# A helical minibinder against a bacterial DUF5615 protein

The starting design is an 85-residue helical minibinder that rests two of its helices on a bacterial DUF5615 domain-containing protein.

The target: MASMSDFIVYLDECLDSDKLIALLKREGWAVISPRDVGTLGRSDANHLEFCAQHGYSLLTADPDDFLALHRQWQAQGRKHSGILAVYAERDLSKNMSDHDIVQAIKKLLASGVPIADQFIVLNHWR

The starting binder: QREYSKAEFKRDMELFVAYFQILLDLIESNKNDAAREEYKLFVILYKRLRKKYEGTEPGEAAEMMYQNYMTELYQLRRMLKRQEN

Structure prediction before any mutation:
């Protein structure tokens, strides 16, 4: 069983909304917003570095840029606390809602699959 | 029917992740023949993992991660094609 006390989620700027934050907090997770920690407007590389330094899992709806960073870090032997990616669907009516994102994270955490150093496609976890 | 520990599943998943990582490294290094052989091993490992945990919650998680990795592989190939311009 994954430990809920070890999971801290950091929101990409595109997902930094009061609604999503409230839904995530309702599950008992610590939620970090760029607005609150002074990282708003920084590069994707800076966000990932910040997350790795603090043990935060990075939640993003801008997955290609973070996949590229993930691959660079793997080649360099650098470690992070997980990237949780949400891809836009081909049929936009099937895009993940905020609720779908929360449910996917719940399934992932309950599964025992390691999150550290992984690029996770949440779309497959809903 | 078999009882599986969470530690055993975590270990199996770590091996699965390691094989996928090797595959991606070979693709990124343009070692195409080696990548094809590694892909076969990765698929064999997945099939064994699926069979071992068939009908269980760990088995469902393994299937989700397999689809996760297939998406990651697809997106990596697409990104590498764009960089060839």
């Amino acid at each position: 069983m994954a430990s809920m006390s070890d999971f801290i989620v950091y929101l990409d700027e595109c997902l930094d909304s009061d609604k999503l934050i409230a839904l995530l907090k309702r599950e008992g997770w610590a939620v970090i917003s760029p607005r609150d920690v002074g990282t708003l407007g920084r590069s994707d590389a800076n966000h990932l570095e910040f997350c790795a330094q603090h043990g935060y899992s990075l939640l993003t709806a801008d997955p290609d840029d973070f996949l590229a960073l993930h691959r660079q870090w793997q080649a360099q032997g650098r470690k992070h606390s997980g990237i949780l990616a949400v891809y836009a669907e081909r049929d936009l009516s099937k895009n993940m809602s905020d609720h779908d994102i929360v449910q996917a994270i719940k399934k992932l955490l309950a599964s025992g699959v390691p999150i550290a150093d992984q690029f996770i496609v949440l779309n497959h976890w809903r | 029917q078999r009882e599986y520990s969470k530690a055993e599943f975590k270990r199996d998943m770590e091996l699965f992740v390691a094989y996928f990582q090797i595959l991606l490294d070979l693709i990124e290094s343009n070692k195409n023949d080696a990548a094809r052989e590694e892909y076969k091993l990765f698929v064999i490992l997945y099939k064994r993992l699926r069979k071992k945990y068939e009908g269980t919650e760990p088995g469902e998680a393994a299937e989700m991660m397999y689809q996760n990795y297939m998406t990651e592989l697809y997106q990596l190939r697409r990104m590498l094609k764009r960089q060839e311009n």

Binder helix 1 surrounds target R71 with Q21, L24, D25 and E28. Helix 3 runs from target W125, across the strand spanning Q118 to V121, to target L67 and A68. Every structure and outcome here is computed, so each verdict is a prediction and not an assay result. Each step makes substitutions in the parent, the best binder so far.

## Helix 3 and the target's C-terminal end

Take D25E, A61E, Q67N and E72Y. In the parent, D25 forms a salt bridge with target R71, A61 lies against target W125, Q67 hydrogen-bonds to target H124 through a backbone contact, and E72 touches target L67 and F119. What happens to predicted binding? It is badly impaired, with no reliable placement of the binder. Four contacts change at once, so none can be singled out.

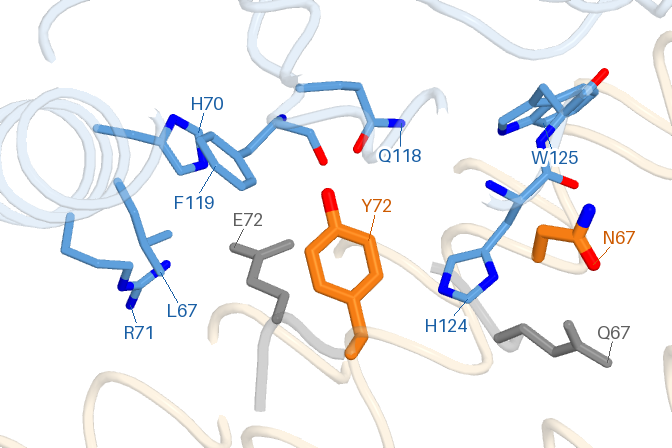
E72Y and Q67N, overlaid on the parent's pose near target L67, F119 and H124, with old side chains gray, new ones orange and target residues blue. Throughout, dashed lines are the polar contacts of just the one model drawn; the text goes by what most predictions agree on, which may be fewer bonds.

M64I changes a methionine resting on target W125. Is this a predicted gain, a loss or neutral? A large gain, and the variant becomes the parent. I64 touches both target H124 and W125, while binder F9 reaches target G112 and E60 pairs with target K107. The branched, less flexible side chain probably fits these rings more snugly.

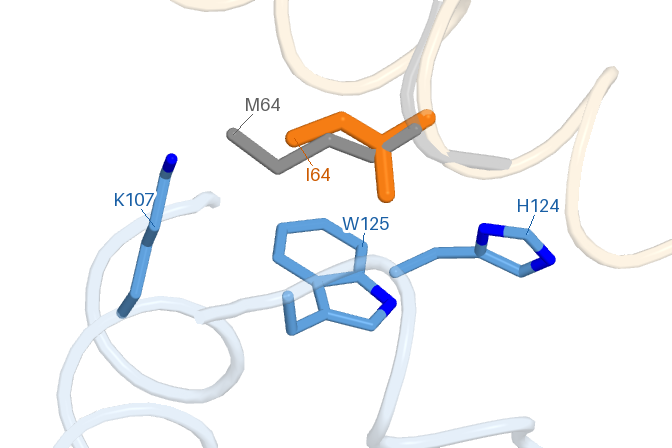
M64I beside target K107, H124 and W125.

Consider K6Y, V17I, E60H and T71A. K6 grazes target M1, V17 meets target Q118, E60 pairs with target K107, and T71 touches target V121 and hydrogen-bonds to H124. True or false: these changes cost predicted binding? True, heavily, and the complex becomes uncertain. Removing both a negative charge and a hydrogen-bonding hydroxyl is a plausible cause.

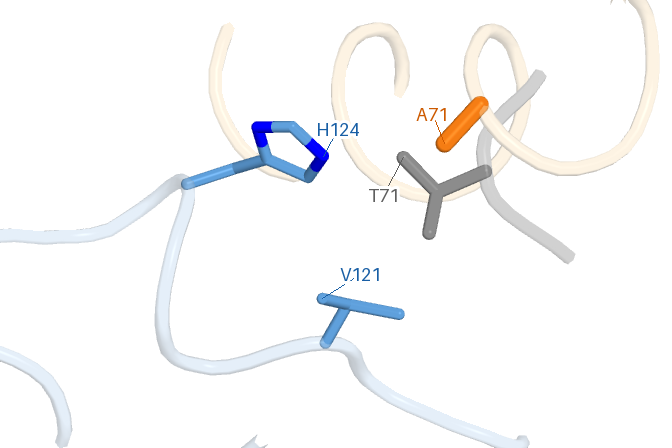
T71A, overlaid on the parent's pose beside target V121 and H124.

## Around target L67 and R71

Now try K10Q, L76W and M79I. K10 brushes target P114, L76 brushes target L67 and R71, and M79 sits against target L67 and A68. Would you expect a gain or a loss in binding? Seemingly a large loss. The prediction settles on no dependable arrangement, leaving no contacts to explain why.

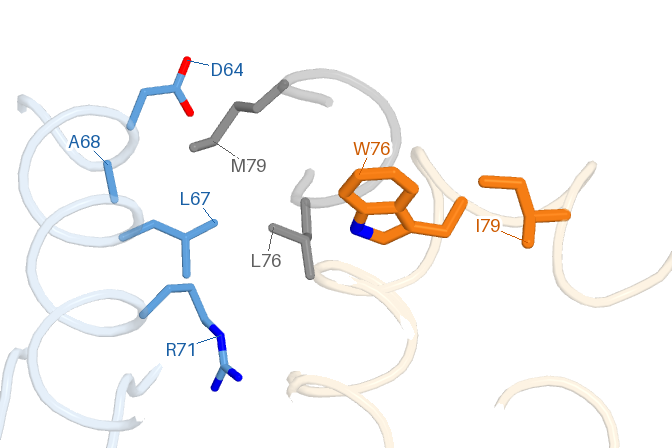
M79I and L76W, overlaid on the parent's pose near target D64, L67, A68 and R71.

A61V, M65Y, E72K and L76F come together. A61 touches target W125, M65 nestles among target V113, I120 and W125, E72 meets target L67 and F119, and L76 skims target L67 and R71. Is complex formation favoured or disfavoured? It is predicted to be strongly disfavoured, with no trustworthy pose. Extra bulk at 61 and 65 may crowd target W125.

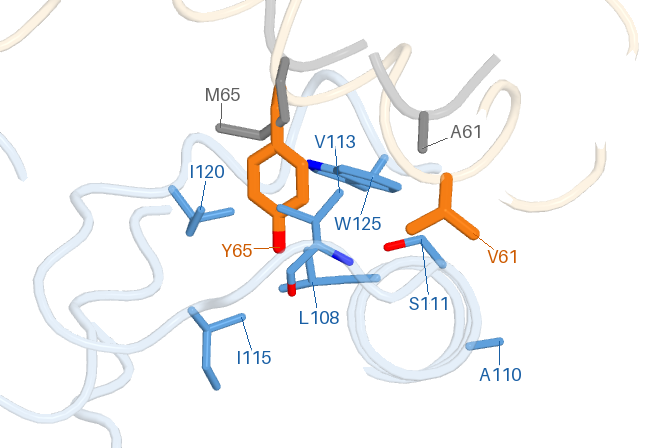
M65Y and A61V, overlaid on the parent's pose near target V113, I120 and W125.

Q21N shortens, by one carbon, a side chain that hydrogen-bonds to target R71 and touches Q74. Briefly, what does that do to modelled binding? It impairs it severely, and the binder's position becomes doubtful. In this parent, the shorter amide may struggle to reach the arginine.

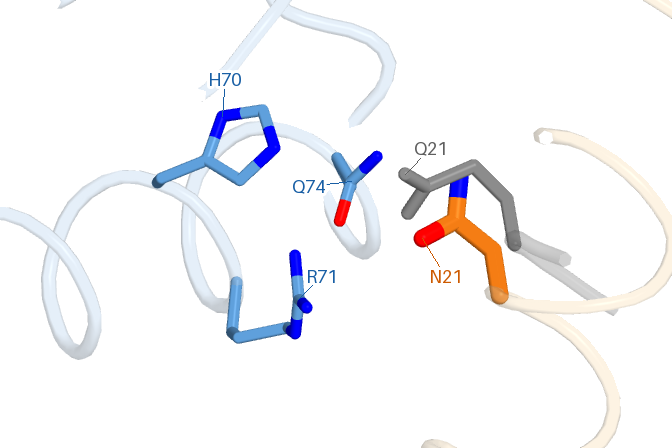
Q21N near target H70, R71 and Q74.

Take K6I, E60Q, A61Q and E72R. K6 has slight contact with target M1, E60 pairs with target K107, A61 lies on target W125, and E72 meets target L67 and F119. Would you call the predicted effect a gain, a loss or neutral? A large loss, without a reliable complex. A salt bridge is given up, and the new arginine may be repelled by target R71.

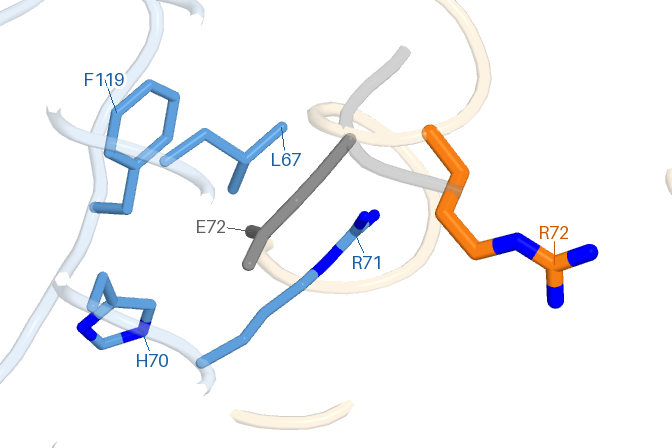
E72R near target L67, H70, R71 and F119.

Q21K, L24Y and R78F replace a hydrogen bond to target R71, a leucine lying against that arginine, and a salt bridge to target D64. True or false: predicted binding suffers? True, and greatly, with no credible pose. Lysine would bring like charge toward target R71, and phenylalanine cannot pair with an aspartate, so either could contribute.

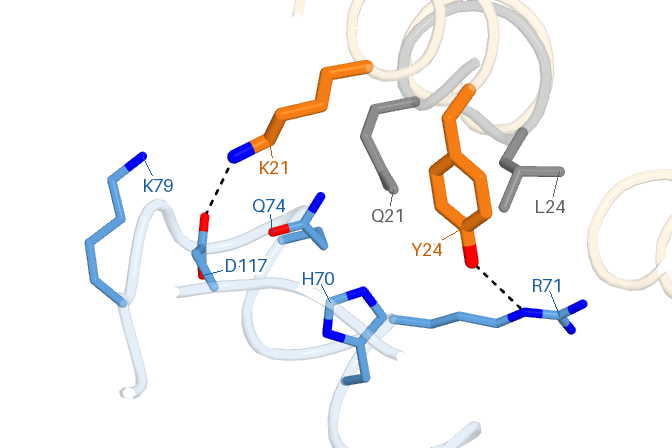
Q21K and L24Y near target H70, R71 and Q74.

Consider A7G, Q21N and E72M. A7 has no lasting target contact, Q21 engages target R71 and Q74, and E72 lies against target L67 and F119. Gain or loss, in your view? Seemingly a gain in predicted binding, and all three are carried forward. G7 stays clear of the target, N21 only brushes its partners, and M72 rests on target F119.

Methionine plausibly suits that aromatic surface better than a charged glutamate, though its effect is not isolated. Notice that Q21N, so costly alone, is tolerated in this company.

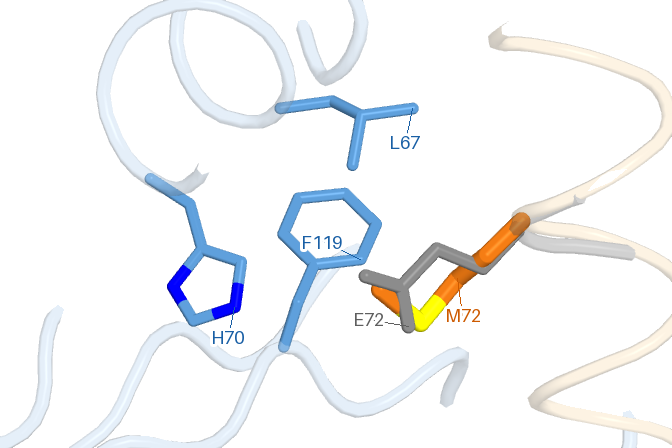
E72M beside target L67, H70 and F119.

## The target's strand and the loop around P114

A61L, M65Q and N68T alter the middle of the interface. A61 touches target W125, M65 contacts target V113, I120 and W125, and N68 hydrogen-bonds to the backbone of target F119 and V121. Does the prediction favour the complex more or less? Far less, and it finds no convincing placement. Threonine probably cannot reproduce the amide's backbone bonds, and glutamine brings polarity into a nonpolar patch.

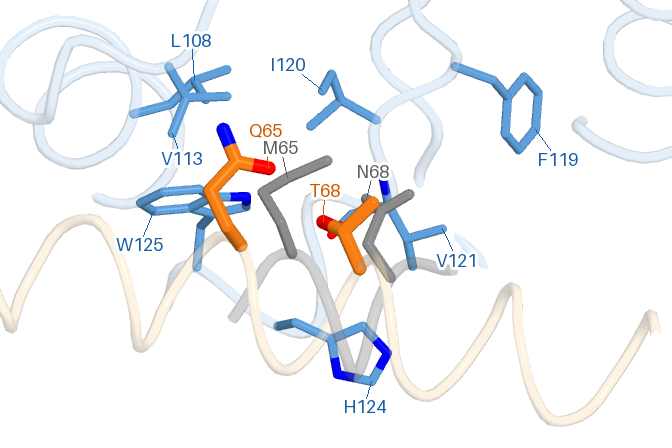
N68T and M65Q, overlaid on the parent's pose near target V113, F119, I120, V121 and W125.

Try F9V, V17T, L24Y and I64H. F9 covers target G112 and V113, V17 grazes target Q118, L24 lies along target R71, and I64 meets target H124 and W125. And predicted binding? It is sharply impaired, leaving the pose unresolved. A smaller residue at 9 and a more polar one at 64 may both weaken nonpolar packing.

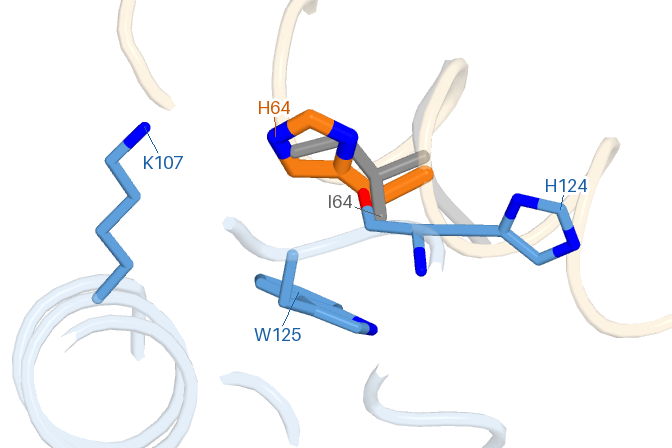
I64H beside target K107, H124 and W125.

Now combine K10Q, E14L, L76W and M79I. K10 and E14 only skim target P114, L76 skims target L67 and R71, and M79 touches target D64 and A68. Gain, loss or neutral for modelled binding? A gain, giving a new parent.

Q10 hydrogen-bonds to the backbone of target G112 and joins L14 and binder M13 against target P114. W76 spreads over target L67, A68 and R71, and I79 meets target D64 and L67, although binder E28 loses its packing against R71. Both edges seem better covered. Three of these substitutions fared badly together earlier, but both E14L and the parent differ here, so leucine cannot take sole credit.

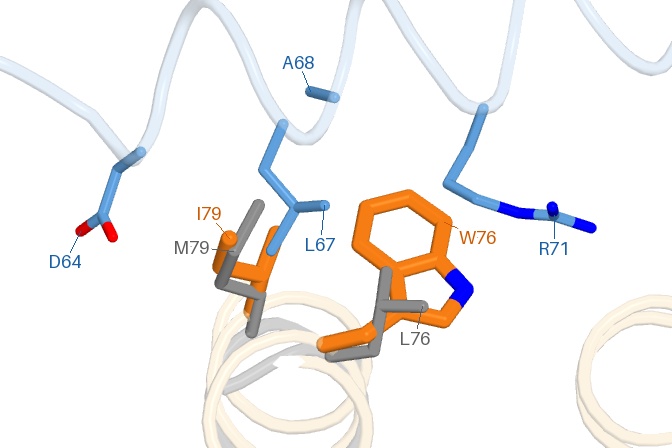
M79I and L76W beside target D64, L67, A68 and R71.

## The rim of the interface

E57K reverses a charge on helix 3, at a position with no persistent target contact. True or false: it costs predicted binding? False, as binding is expected to stay about the same, and the parent stands. K57 also stays away from the target, which probably explains the indifference.

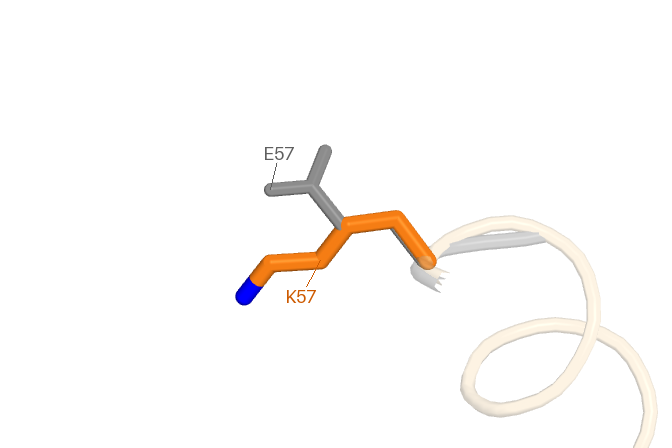
E57K, with no target residue close enough to be drawn.

K6W, L14Y, L24F and R78F introduce four aromatic side chains. K6 now has no regular partner, L14 touches target P114, L24 touches target R71, and R78 pairs with target D64. Do you expect binding to gain or lose? Seemingly it loses a great deal, and no dependable complex emerges. The rings may fit poorly where the leucines sat, and the salt bridge is forfeited.

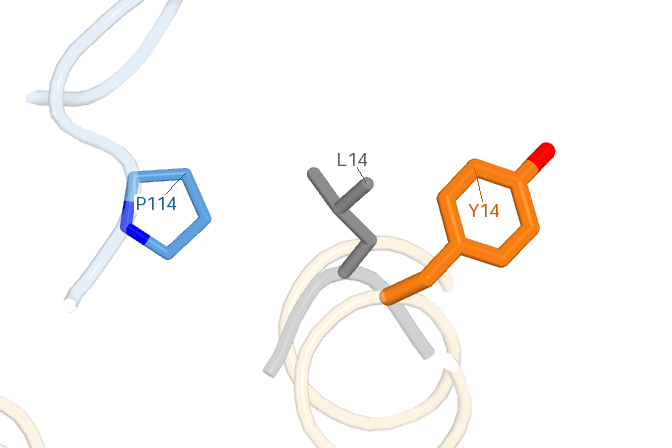
L14Y, overlaid on the parent's pose beside target P114.

Take M70Q, Q75S and W76Y. M70 has no stable target contact, Q75 touches target Y87, and W76 covers target L67, A68 and R71. Is complex formation favoured or disfavoured? Neither, by prediction, so the parent is kept. Q70 remains uninvolved, S75 hydrogen-bonds to target Y87, and binder T71 also touches that ring. Y76 keeps target L67 and R71 but not A68, and binder N21 loses a hydrogen bond it makes to R71 in the parent. These changes may cancel out.

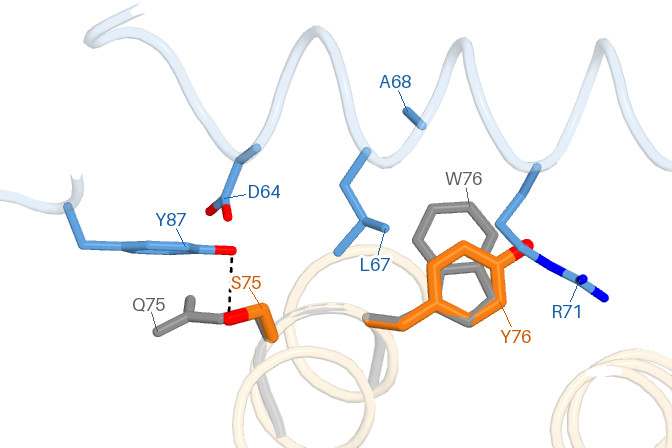
W76Y and Q75S near target L67, A68, R71 and Y87.

Consider Y19V, E38Q and Q67L. Y19 and E38 make no sustained target contact, while Q67 touches target H124 and shares a backbone hydrogen bond with it. What becomes of predicted binding? It is greatly impaired. L67 of the binder still touches target H124, but without the hydrogen bond. Binder N21 and D25 lose their polar links to target R71, and Q75 leaves target Y87. New contacts from N21 to target Q74 and from M72 to target L67 apparently do not compensate. Such scattered changes suggest a shifted binder, perhaps because Y19V disturbs its own packing.

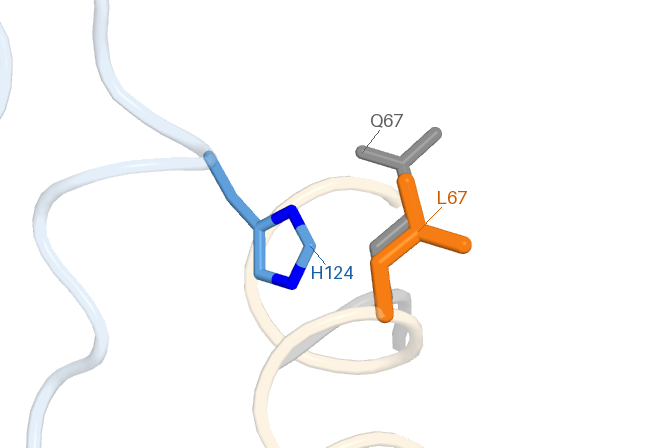
Q67L beside target H124.

Try K6M, E60L, M72F and R78Y. K6 lacks a lasting contact, M72 rests on target F119, and E60 and R78 pair with target K107 and D64, respectively. Is the predicted result a gain, a loss or neutral? A large loss, with no secure pose. Two salt bridges are removed, and a rigid ring at 72 may fit less well than methionine.

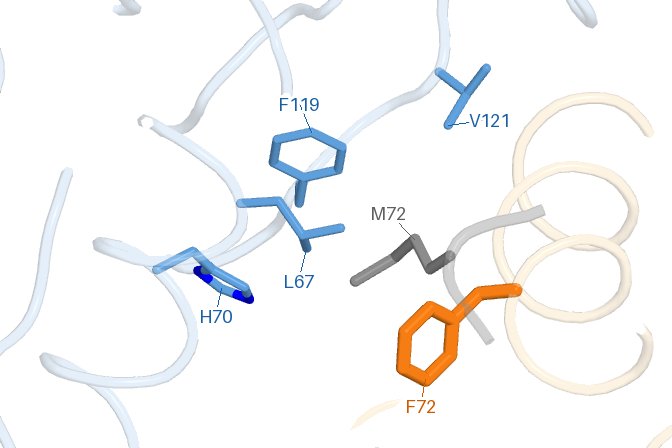
M72F, overlaid on the parent's pose near target L67, H70, F119 and V121.

## What this target wants

The best design carries A7G, K10Q, E14L, Q21N, M64I, E72M, L76W and M79I. Its modelled interface is confident, and it is predicted to bind far better than the starting design.

Its sequence: QREYSKGEFQRDMLLFVAYFNILLDLIESNKNDAAREEYKLFVILYKRLRKKYEGTEPGEAAEIMYQNYMTMLYQWRRILKRQEN

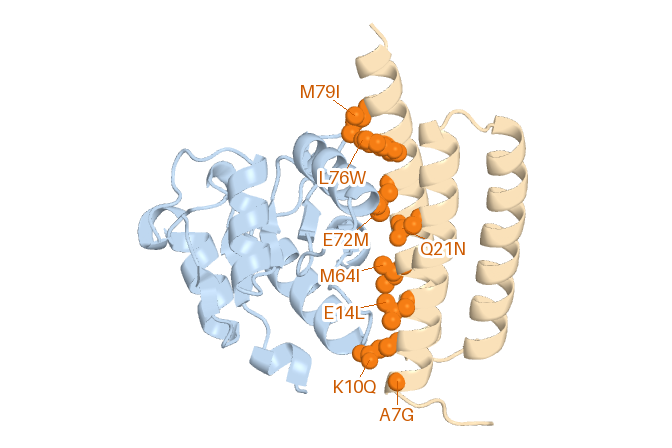
The whole final complex, with the target pale blue, the binder pale orange and side chains that differ from the start as orange spheres.

The predictions favour nonpolar packing along helix 3: small A61 and branched I64 against target W125, M65 among target V113, I120 and W125, and flexible M72 on target F119. Near target L67 they accept I79 and an aromatic residue at 76. On helix 1, they favour F9, Q10, M13 and L14 covering the target loop from G112 to P114. Of the retained substitutions, only M64I shows a benefit on its own.

They also favour keeping the polar partners. Binder N68 bonds to the target strand's backbone, Y69 to target Q118, and Q67 and T71 to target H124. Target R71 takes an amide at 21, leucine at 24 and acids at 25 and 28. Binder E60 pairs with target K107, and R78 and R82 with target D64.

The predictions argue against enlarging 61, replacing M65, placing aromatics at 24 or positive charge at 21 or 72, and removing the charges at 60 and 78. These warnings all come from combined substitutions, so each is tentative, and a change that fares badly in one setting can be accepted in another.